Antibody variants against an Actinomycetes nucleotide modification associated domain-containing protein

The target is a nucleotide modification associated domain-containing protein from Actinomycetes. Its site spans helices, strands and loops, mixing aromatic side chains with polar and charged ones.

Target sequence: MNTEMLAEMTRPTTEKALKKATRFQGNMMPVGEWIIATRWAWNFEREAMGYQAFCYRYTTAERGETASIRLAISSTEDHEDFTSQAEAGAWAMGMILAD

Starting antibody Fv: VH: QVQLVQSGAEVKKPGASVKVSCKASGYTYTRYFMNWVRQAPRQGLEWMGMILFSTGKARYAQKFKDRVTMTRDTSTSTVYMELSSLRSEDTAVYYCARDLSYFSPEILAYWGQGTLVTVSS VL: DIVMTQTPLSLSVTPGQPASISCRSSESALNRNGNNDLYWYLHKPGQPPQLLIYLASNRDSGVPDRFSGSGSGTDFTLKISRVEAEDVGVYYCMQYKPGTFTFGGGTKVEIK

Predicted starting complex, target first:
Amino acid sequence: MNTEMLAEMTRPTTEKALKKATRFQGNMMPVGEWIIATRWAWNFEREAMGYQAFCYRYTTAERGETASIRLAISSTEDHEDFTSQAEAGAWAMGMILAD
Amino acid sequence: QVQLVQSGAEVKKPGASVKVSCKASGYTYTRYFMNWVRQAPRQGLEWMGMILFSTGKARYAQKFKDRVTMTRDTSTSTVYMELSSLRSEDTAVYYCARDLSYFSPEILAYWGQGTLVTVSS
Amino acid sequence: DIVMTQTPLSLSVTPGQPASISCRSSESALNRNGNNDLYWYLHKPGQPPQLLIYLASNRDSGVPDRFSGSGSGTDFTLKISRVEAEDVGVYYCMQYKPGTFTFGGGTKVEIK
Repeated sequence: MNTEMLAEMTRPTTEKALKKATRFQGNMMPVGEWIIATRWAWNFEREAMGYQAFCYRYTTAERGETASIRLAISSTEDHEDFTSQAEAGAWAMGMILAD
Repeated sequence: QVQLVQSGAEVKKPGASVKVSCKASGYTYTRYFMNWVRQAPRQGLEWMGMILFSTGKARYAQKFKDRVTMTRDTSTSTVYMELSSLRSEDTAVYYCARDLSYFSPEILAYWGQGTLVTVSS
Repeated sequence: DIVMTQTPLSLSVTPGQPASISCRSSESALNRNGNNDLYWYLHKPGQPPQLLIYLASNRDSGVPDRFSGSGSGTDFTLKISRVEAEDVGVYYCMQYKPGTFTFGGGTKVEIK
């Protein structure tokens, strides 16, 4: 069993599997121990649409459990909205690299 | 685990107000929407509005906007829904329903047990 | 305002037989992310509503695979391949628009 198959068996790595695990509406891409997520969404506080970015993180599996995914970084926590999906993705990548 | 526990049943006269509470537990995170949904006897589910717990900002369904007020108490992790000028048509079970997360507000994942409000003369 | 129309209003089904519930919306549920913001809930007697299907076709965790959702745009269907006694209740479609939830009128499913 190659390393890629084993990793896929232990935690979700495809966009479809990630969206199922998180119920996130948008694009998701794993980057190491992180997952970059972006979407076009309504900002309740601004009452306007915009691109949003998020960084999820894989967590250590508990005894008898599969690995879980938690939200760690949100552009909406930092009050940032973006005008393009590319801009939102770049922001998320910058947050991961600064971590 | 997320748990939502609502206040007990109420009996009210027409013209009165009712305030239903929904106490949240099982998490420390405050950026979420609490929704209120009711069901009158022999009728369907009806969304009344939502409140963002972290800020207290609320948004109401047009049908209720003149009679409903939603508030929260950060110290007790409790959300309140107050409906004024009650009519017999307001007799219903009232549910609080929390989003899955701030980022998936469209999914009403956690529901309280419901509070029966009876409006009768 | 969005109008959600469910048909039929009620179903009386022999156990083990299929059931099909239709939901039609006056406005497209398709969003800019390419998803349909259409949801199915089951309200069983004596319990709060529970989510069955999210984004038109995805089963929520713990929902039996006999439930399936389909459709796009304005027309959606919930199918139960084999109705069981525990499936009794009122089924609702719901459409999300940012900051607003609209429920259909409901479809009552009973055992014949």

Binder residues carry H: for the heavy chain or L: for the light chain, and target residues have no prefix. Numbering runs sequentially along each chain. All structures and binding changes here are computed predictions, not laboratory measurements. Each trial modifies the working design, the best so far, and is compared with it.

1. Q: What does L:P98E do in CDR-L3?

A: It gives a large predicted gain and enters the working design. Glutamate rests against the target's Trp42 and Met49, as proline does, so local contacts do not explain the gain. Elsewhere, H:Tyr102 replaces H:Arg31 in hydrogen bonding to Thr76, and H:Phe103 reaches Phe24 and Tyr56. Removing proline's constraint may let the interface settle differently.

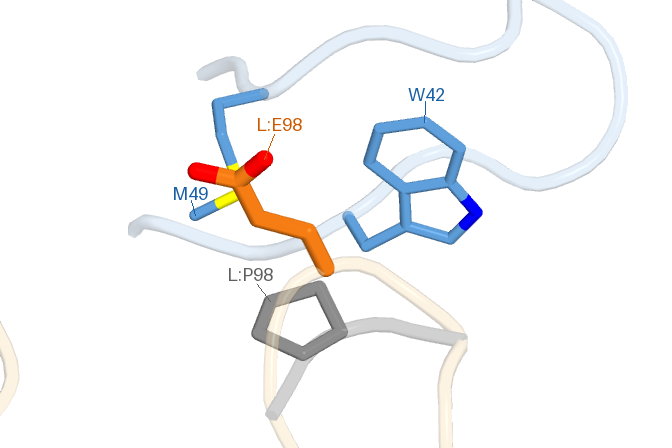
L:P98E beside Trp42 and Met49, with the old side chain gray, the new one orange and target residues blue. These views use one predicted model apiece and draw its polar contacts as dashes; the text goes by what most predictions agree on, which may be fewer bonds.

2. Q: How does H:F103D fare in CDR-H3?

A: Computed binding is about the same, and the working design stays. Aspartate gives up phenylalanine's contacts with Phe24, Tyr56 and Leu71, but keeps Phe54 and the hydrogen bond from its own backbone to Arg39. An aromatic ring appears dispensable here.

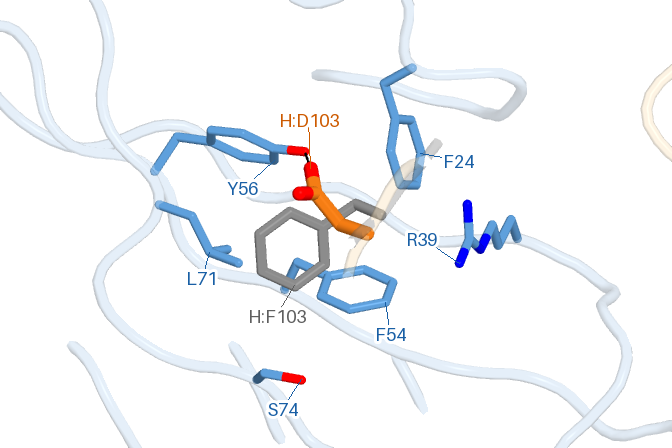
H:F103D among target residues Phe24, Arg39, Phe54, Tyr56 and Leu71.

3. Q: What follows from H:I107R in CDR-H3?

A: The variant is far less likely to bind, by the model, and is dropped. Isoleucine lies against the target's Arg23, so a positive charge here might be repelled. The variant cannot be placed reliably, however, leaving its contacts unknown.

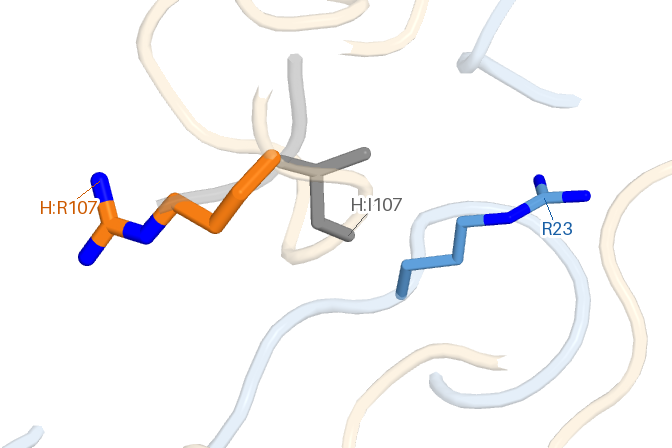
H:I107R near target Arg23, with the variant laid onto the earlier design's pose.

4. Q: What do L:S61Y, L:Y96K and L:G99Y do together?

A: Computed binding goes down sharply, and none is kept. Position L:61 still only grazes Arg23. The other two, previously just brushing Trp42, gain contacts: L:Lys96 hydrogen bonds to Gln25, while L:Tyr99 bonds to Arg39 and meets Ala41 and Trp42. Meanwhile, H:Lys57 loses its bonds to Glu47 and the Glu45 backbone. Those losses may outweigh the additions, but no single replacement can be blamed.

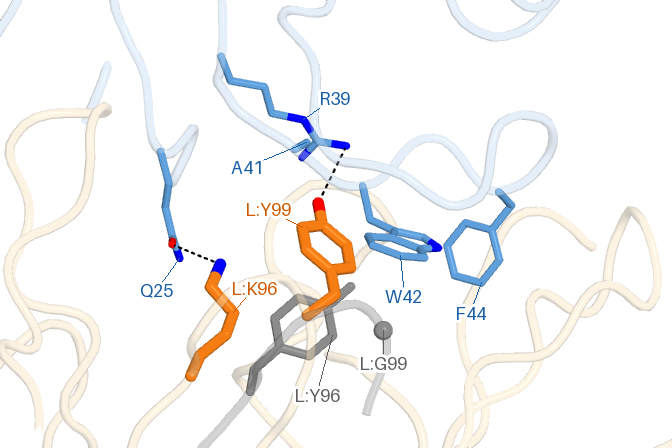
L:G99Y and L:Y96K with target residues Gln25, Arg39, Ala41 and Trp42.

5. Q: What is the effect of H:S104V in CDR-H3?

A: It is predicted to strengthen binding and is carried forward. Serine only skims Thr22, Arg23, Phe24 and Arg39, whereas valine settles against Arg23. Its branched, nonpolar side chain plausibly suits the hydrocarbon stretch of that arginine.

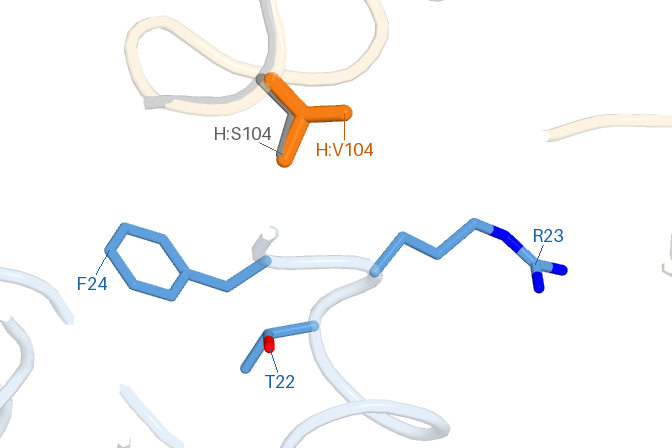
H:S104V beside target residues Thr22, Arg23 and Phe24.

6. Q: How does H:I107W compare?

A: It brings a predicted loss, so isoleucine stays. Tryptophan still contacts Arg23, but L:Asn31 and L:Asn35 lose their hydrogen bonds to Gln25. Taken with trial 3, this suggests that side chains larger than isoleucine fit poorly.

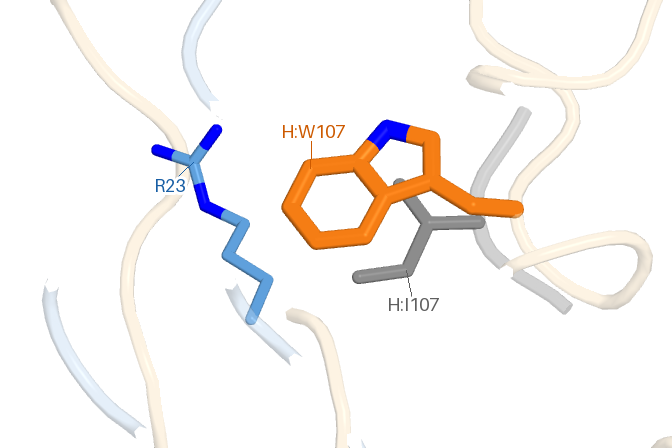
H:I107W next to target Arg23.

7. Q: What comes of combining H:F103D, H:A109Q and L:D60E?

A: Computed binding goes up, and all three join the working design. H:Asp103 retains the contacts with Arg39, Phe54 and Leu71 and adds a hydrogen bond to Tyr56. L:Glu60 preserves the salt bridge to Arg23, while H:109 has no lasting contact before or after. H:F103D alone is neutral in trial 2, but that design lacks H:Val104, so credit cannot be assigned.

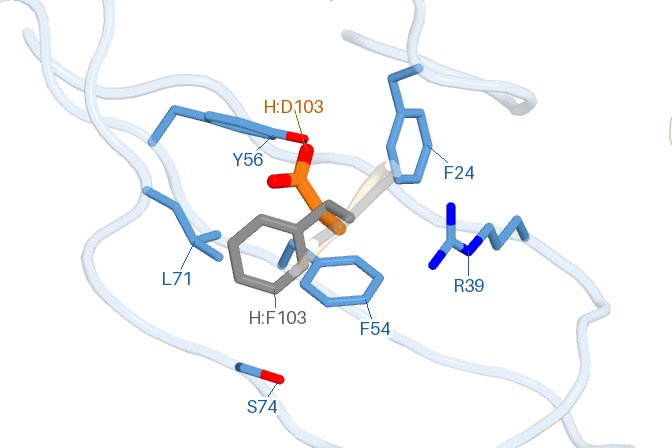
H:F103D with target residues Arg39, Phe54, Tyr56 and Leu71.

8. Q: What happens with H:F33G, H:L52V and H:A58V?

A: Predicted binding hardly moves, and the set is left behind. H:Gly33 loses the ring's contact with Phe44, H:Val52 still meets Phe44, and H:Val58 loses alanine's faint touch. A new hydrogen bond from H:Thr55 to Glu45 may offset the thinner nonpolar cover.

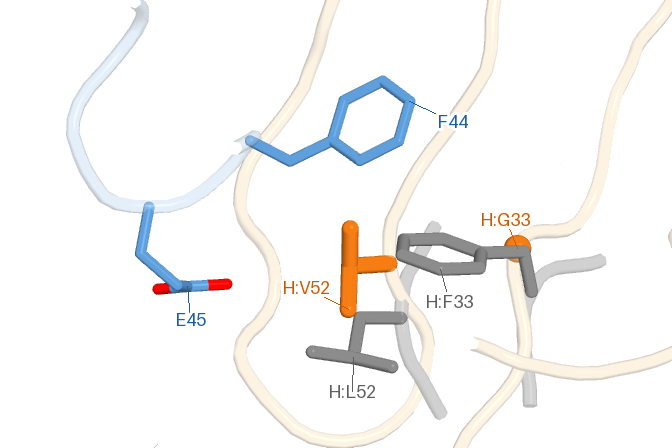
H:L52V and H:F33G near target residues Phe44 and Glu45.

9. Q: What does H:F33M do in CDR-H1?

A: Computed binding stays level, and phenylalanine remains. Methionine lies against Phe44 just as the ring does, suggesting that a flexible nonpolar side chain can do the same job.

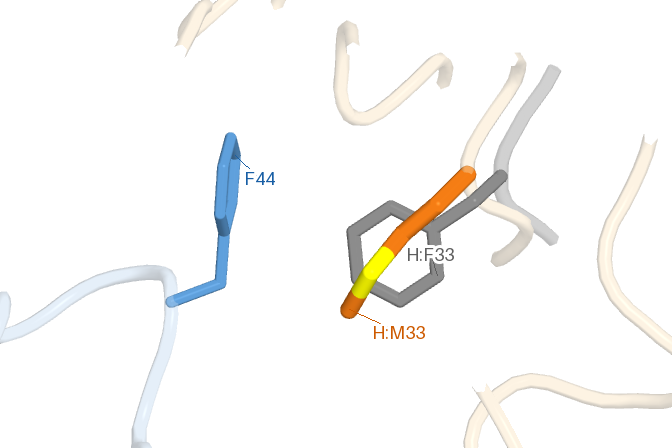
H:F33M beside target Phe44.

10. Q: How do H:R31G, H:D103S and L:N33D fare together?

A: There is no clear predicted change, so none is adopted. Glycine forfeits arginine's salt bridge to Glu77. H:Ser103 keeps aspartate's hydrogen bonds and reaches Phe24, while L:Asp33 retains the bond to the Trp40 backbone. H:Glu106 also gains a salt bridge to Arg39, so gains and losses may cancel.

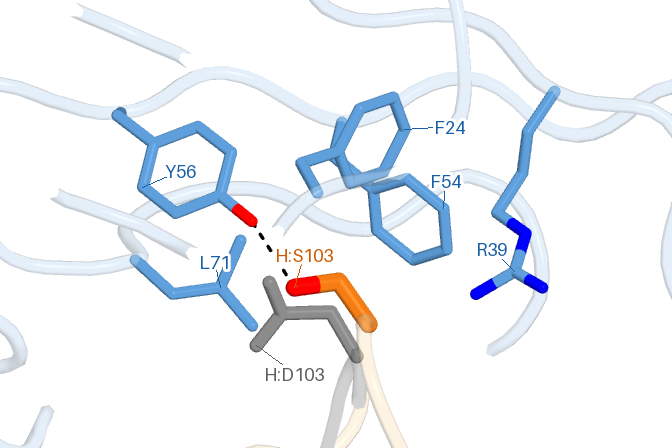
H:D103S among target residues Phe24, Arg39, Phe54, Tyr56 and Leu71.

11. Q: What follows from H:E106L in CDR-H3?

A: It is predicted to weaken binding and is discarded. Glutamate hydrogen bonds to Gln25, which leucine's side chain cannot do, and leucine finds no stable partner. H:Leu100 also loses contact with Arg23. The position appears to need a polar group.

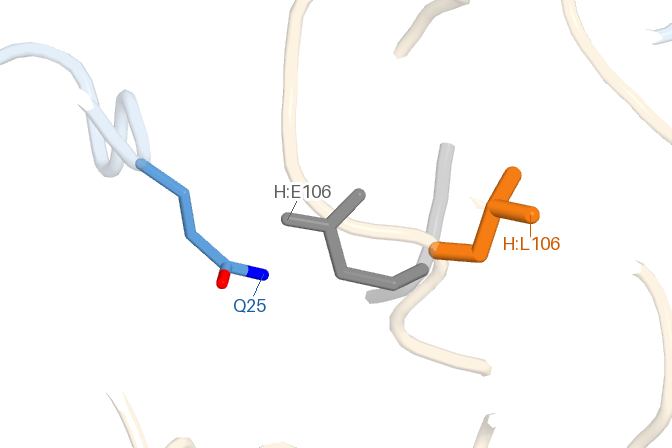
H:E106L near target Gln25.

12. Q: What is the effect of H:Q109E in CDR-H3?

A: Computed binding is essentially unchanged, and glutamine stays. Neither residue consistently touches the target, which probably explains why the added charge matters little.

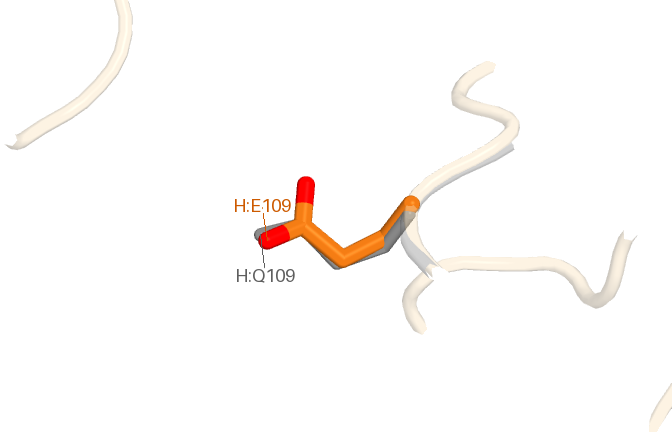
H:Q109E, with no target residue close enough to be drawn.

13. Q: What do H:D103S, H:V104S and L:N33D do together?

A: The variant is about as likely to bind, by the model, and is not kept. H:Ser103 again reaches Phe24, and H:Glu106 pairs with Arg39. However, H:Ser104 only brushes Arg23 where valine sits snugly, and L:Asp33 loses the bond to the Trp40 backbone. These effects may balance.

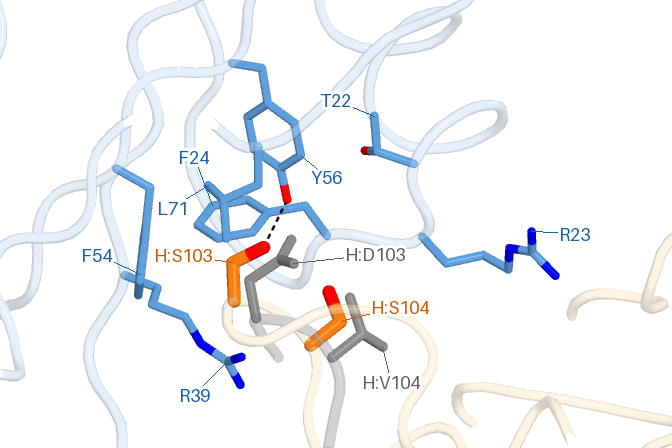
H:D103S and H:V104S with target residues Arg23, Phe24, Arg39 and Tyr56.

14. Q: How does H:R59V fare in CDR-H2?

A: Predicted binding holds steady, and arginine remains. Arginine touches both Trp42 and Phe44, while valine reaches only Phe44. Neither the charge nor the extra reach seems essential.

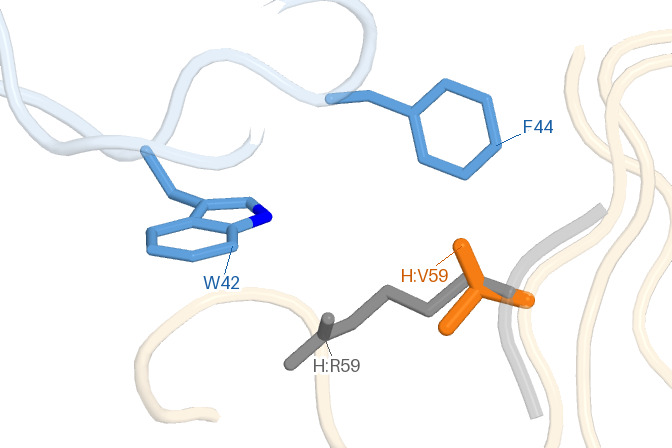
H:R59V beside target residues Trp42 and Phe44.

15. Q: What does H:D103S do alone?

A: It yields a predicted gain and enters the working design. Serine keeps the hydrogen bonds to Arg39 and Tyr56 and, along with H:Val104, gains contact with Phe24. H:Glu106 forms a salt bridge with Arg39, perhaps helped by the removal of a nearby negative charge. The accompanying replacements in trials 10 and 13 apparently mask this benefit.

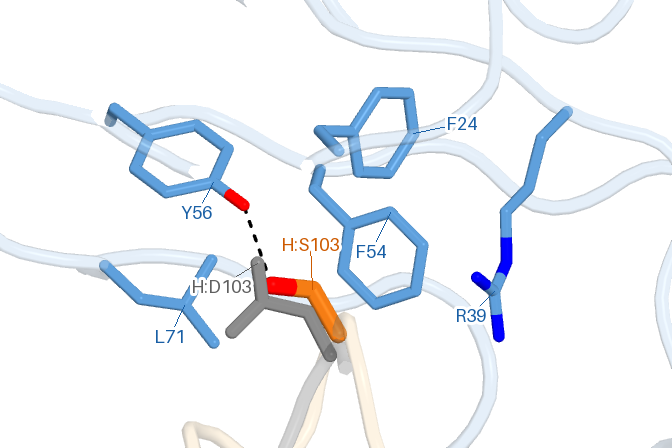
H:D103S with target residues Phe24, Arg39, Phe54, Tyr56 and Leu71.

16. Q: What happens with H:L100D in CDR-H3?

A: The predicted loss is large, and leucine stays. Leucine rests against Arg23, whereas aspartate scarcely reaches it despite their opposite charges. H:Tyr102 and H:Ser103 also lose contact with Phe54. Nonpolar bulk here may help seat the whole loop.

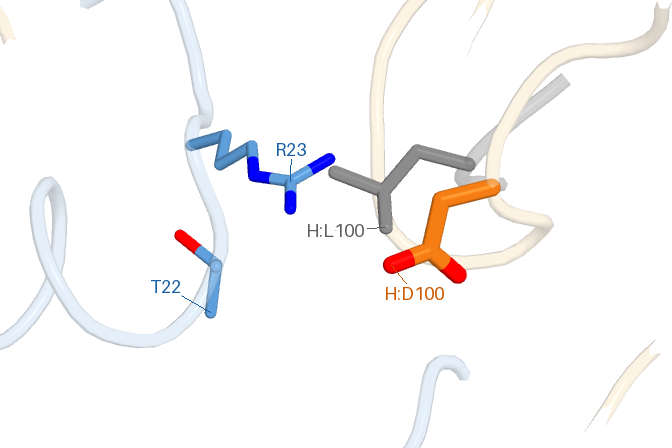
H:L100D near target residues Thr22 and Arg23.

17. Q: How does H:S103G compare?

A: Computed binding goes down steeply, so serine is retained. Glycine keeps the backbone bond to Arg39 but loses the Tyr56 hydrogen bond and the contacts with Phe24, Phe54 and Leu71. Since phenylalanine, aspartate and serine are all tolerated, some side chain seems necessary, either to fill space or to restrain the loop.

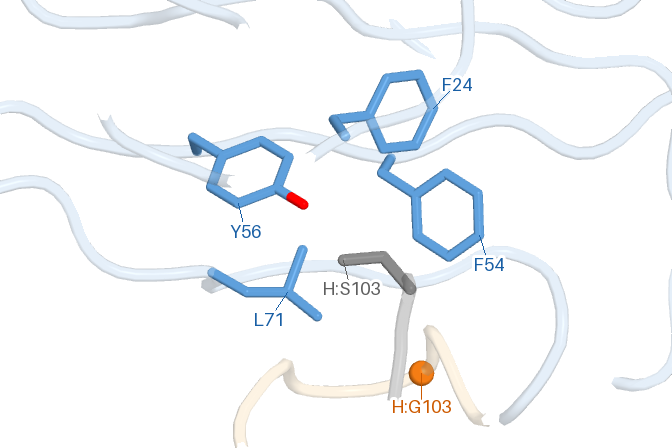
H:S103G among target residues Phe24, Phe54, Tyr56 and Leu71.

The best design overall comes from trial 15. It differs from the start by H:F103S, H:S104V, H:A109Q, L:D60E and L:P98E. By the model, it is far more likely to bind than the starting Fv, and its interface is predicted with confidence.

Final sequence: VH: QVQLVQSGAEVKKPGASVKVSCKASGYTYTRYFMNWVRQAPRQGLEWMGMILFSTGKARYAQKFKDRVTMTRDTSTSTVYMELSSLRSEDTAVYYCARDLSYSVPEILQYWGQGTLVTVSS VL: DIVMTQTPLSLSVTPGQPASISCRSSESALNRNGNNDLYWYLHKPGQPPQLLIYLASNRESGVPDRFSGSGSGTDFTLKISRVEAEDVGVYYCMQYKEGTFTFGGGTKVEIK

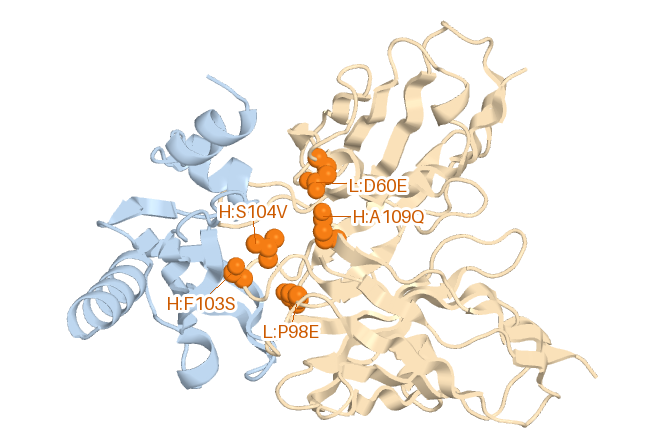
The whole final complex, with the target pale blue, the binder pale orange and side chains that differ from the start as orange spheres.

Against this target, the predictions favor an interface centered on CDR-H3. Aliphatic side chains at H:100, H:104 and H:107 lie against Arg23, while an acid at L:60 pairs with its charge. Small, polar serine is preferred at H:103, bonding to Tyr56, and glutamate at H:106 engages Gln25 and Arg39. In the light chain, polar CDR-L1 residues hydrogen bond to Gln25, and glutamate is strongly favored over proline at L:98. The heavy-chain residues around Phe44 are more forgiving, accepting methionine at H:33 or valine at H:59.

The predictions argue against aspartate at H:100, glycine at H:103, leucine at H:106, arginine or tryptophan at H:107, and the combination of L:S61Y, L:Y96K and L:G99Y.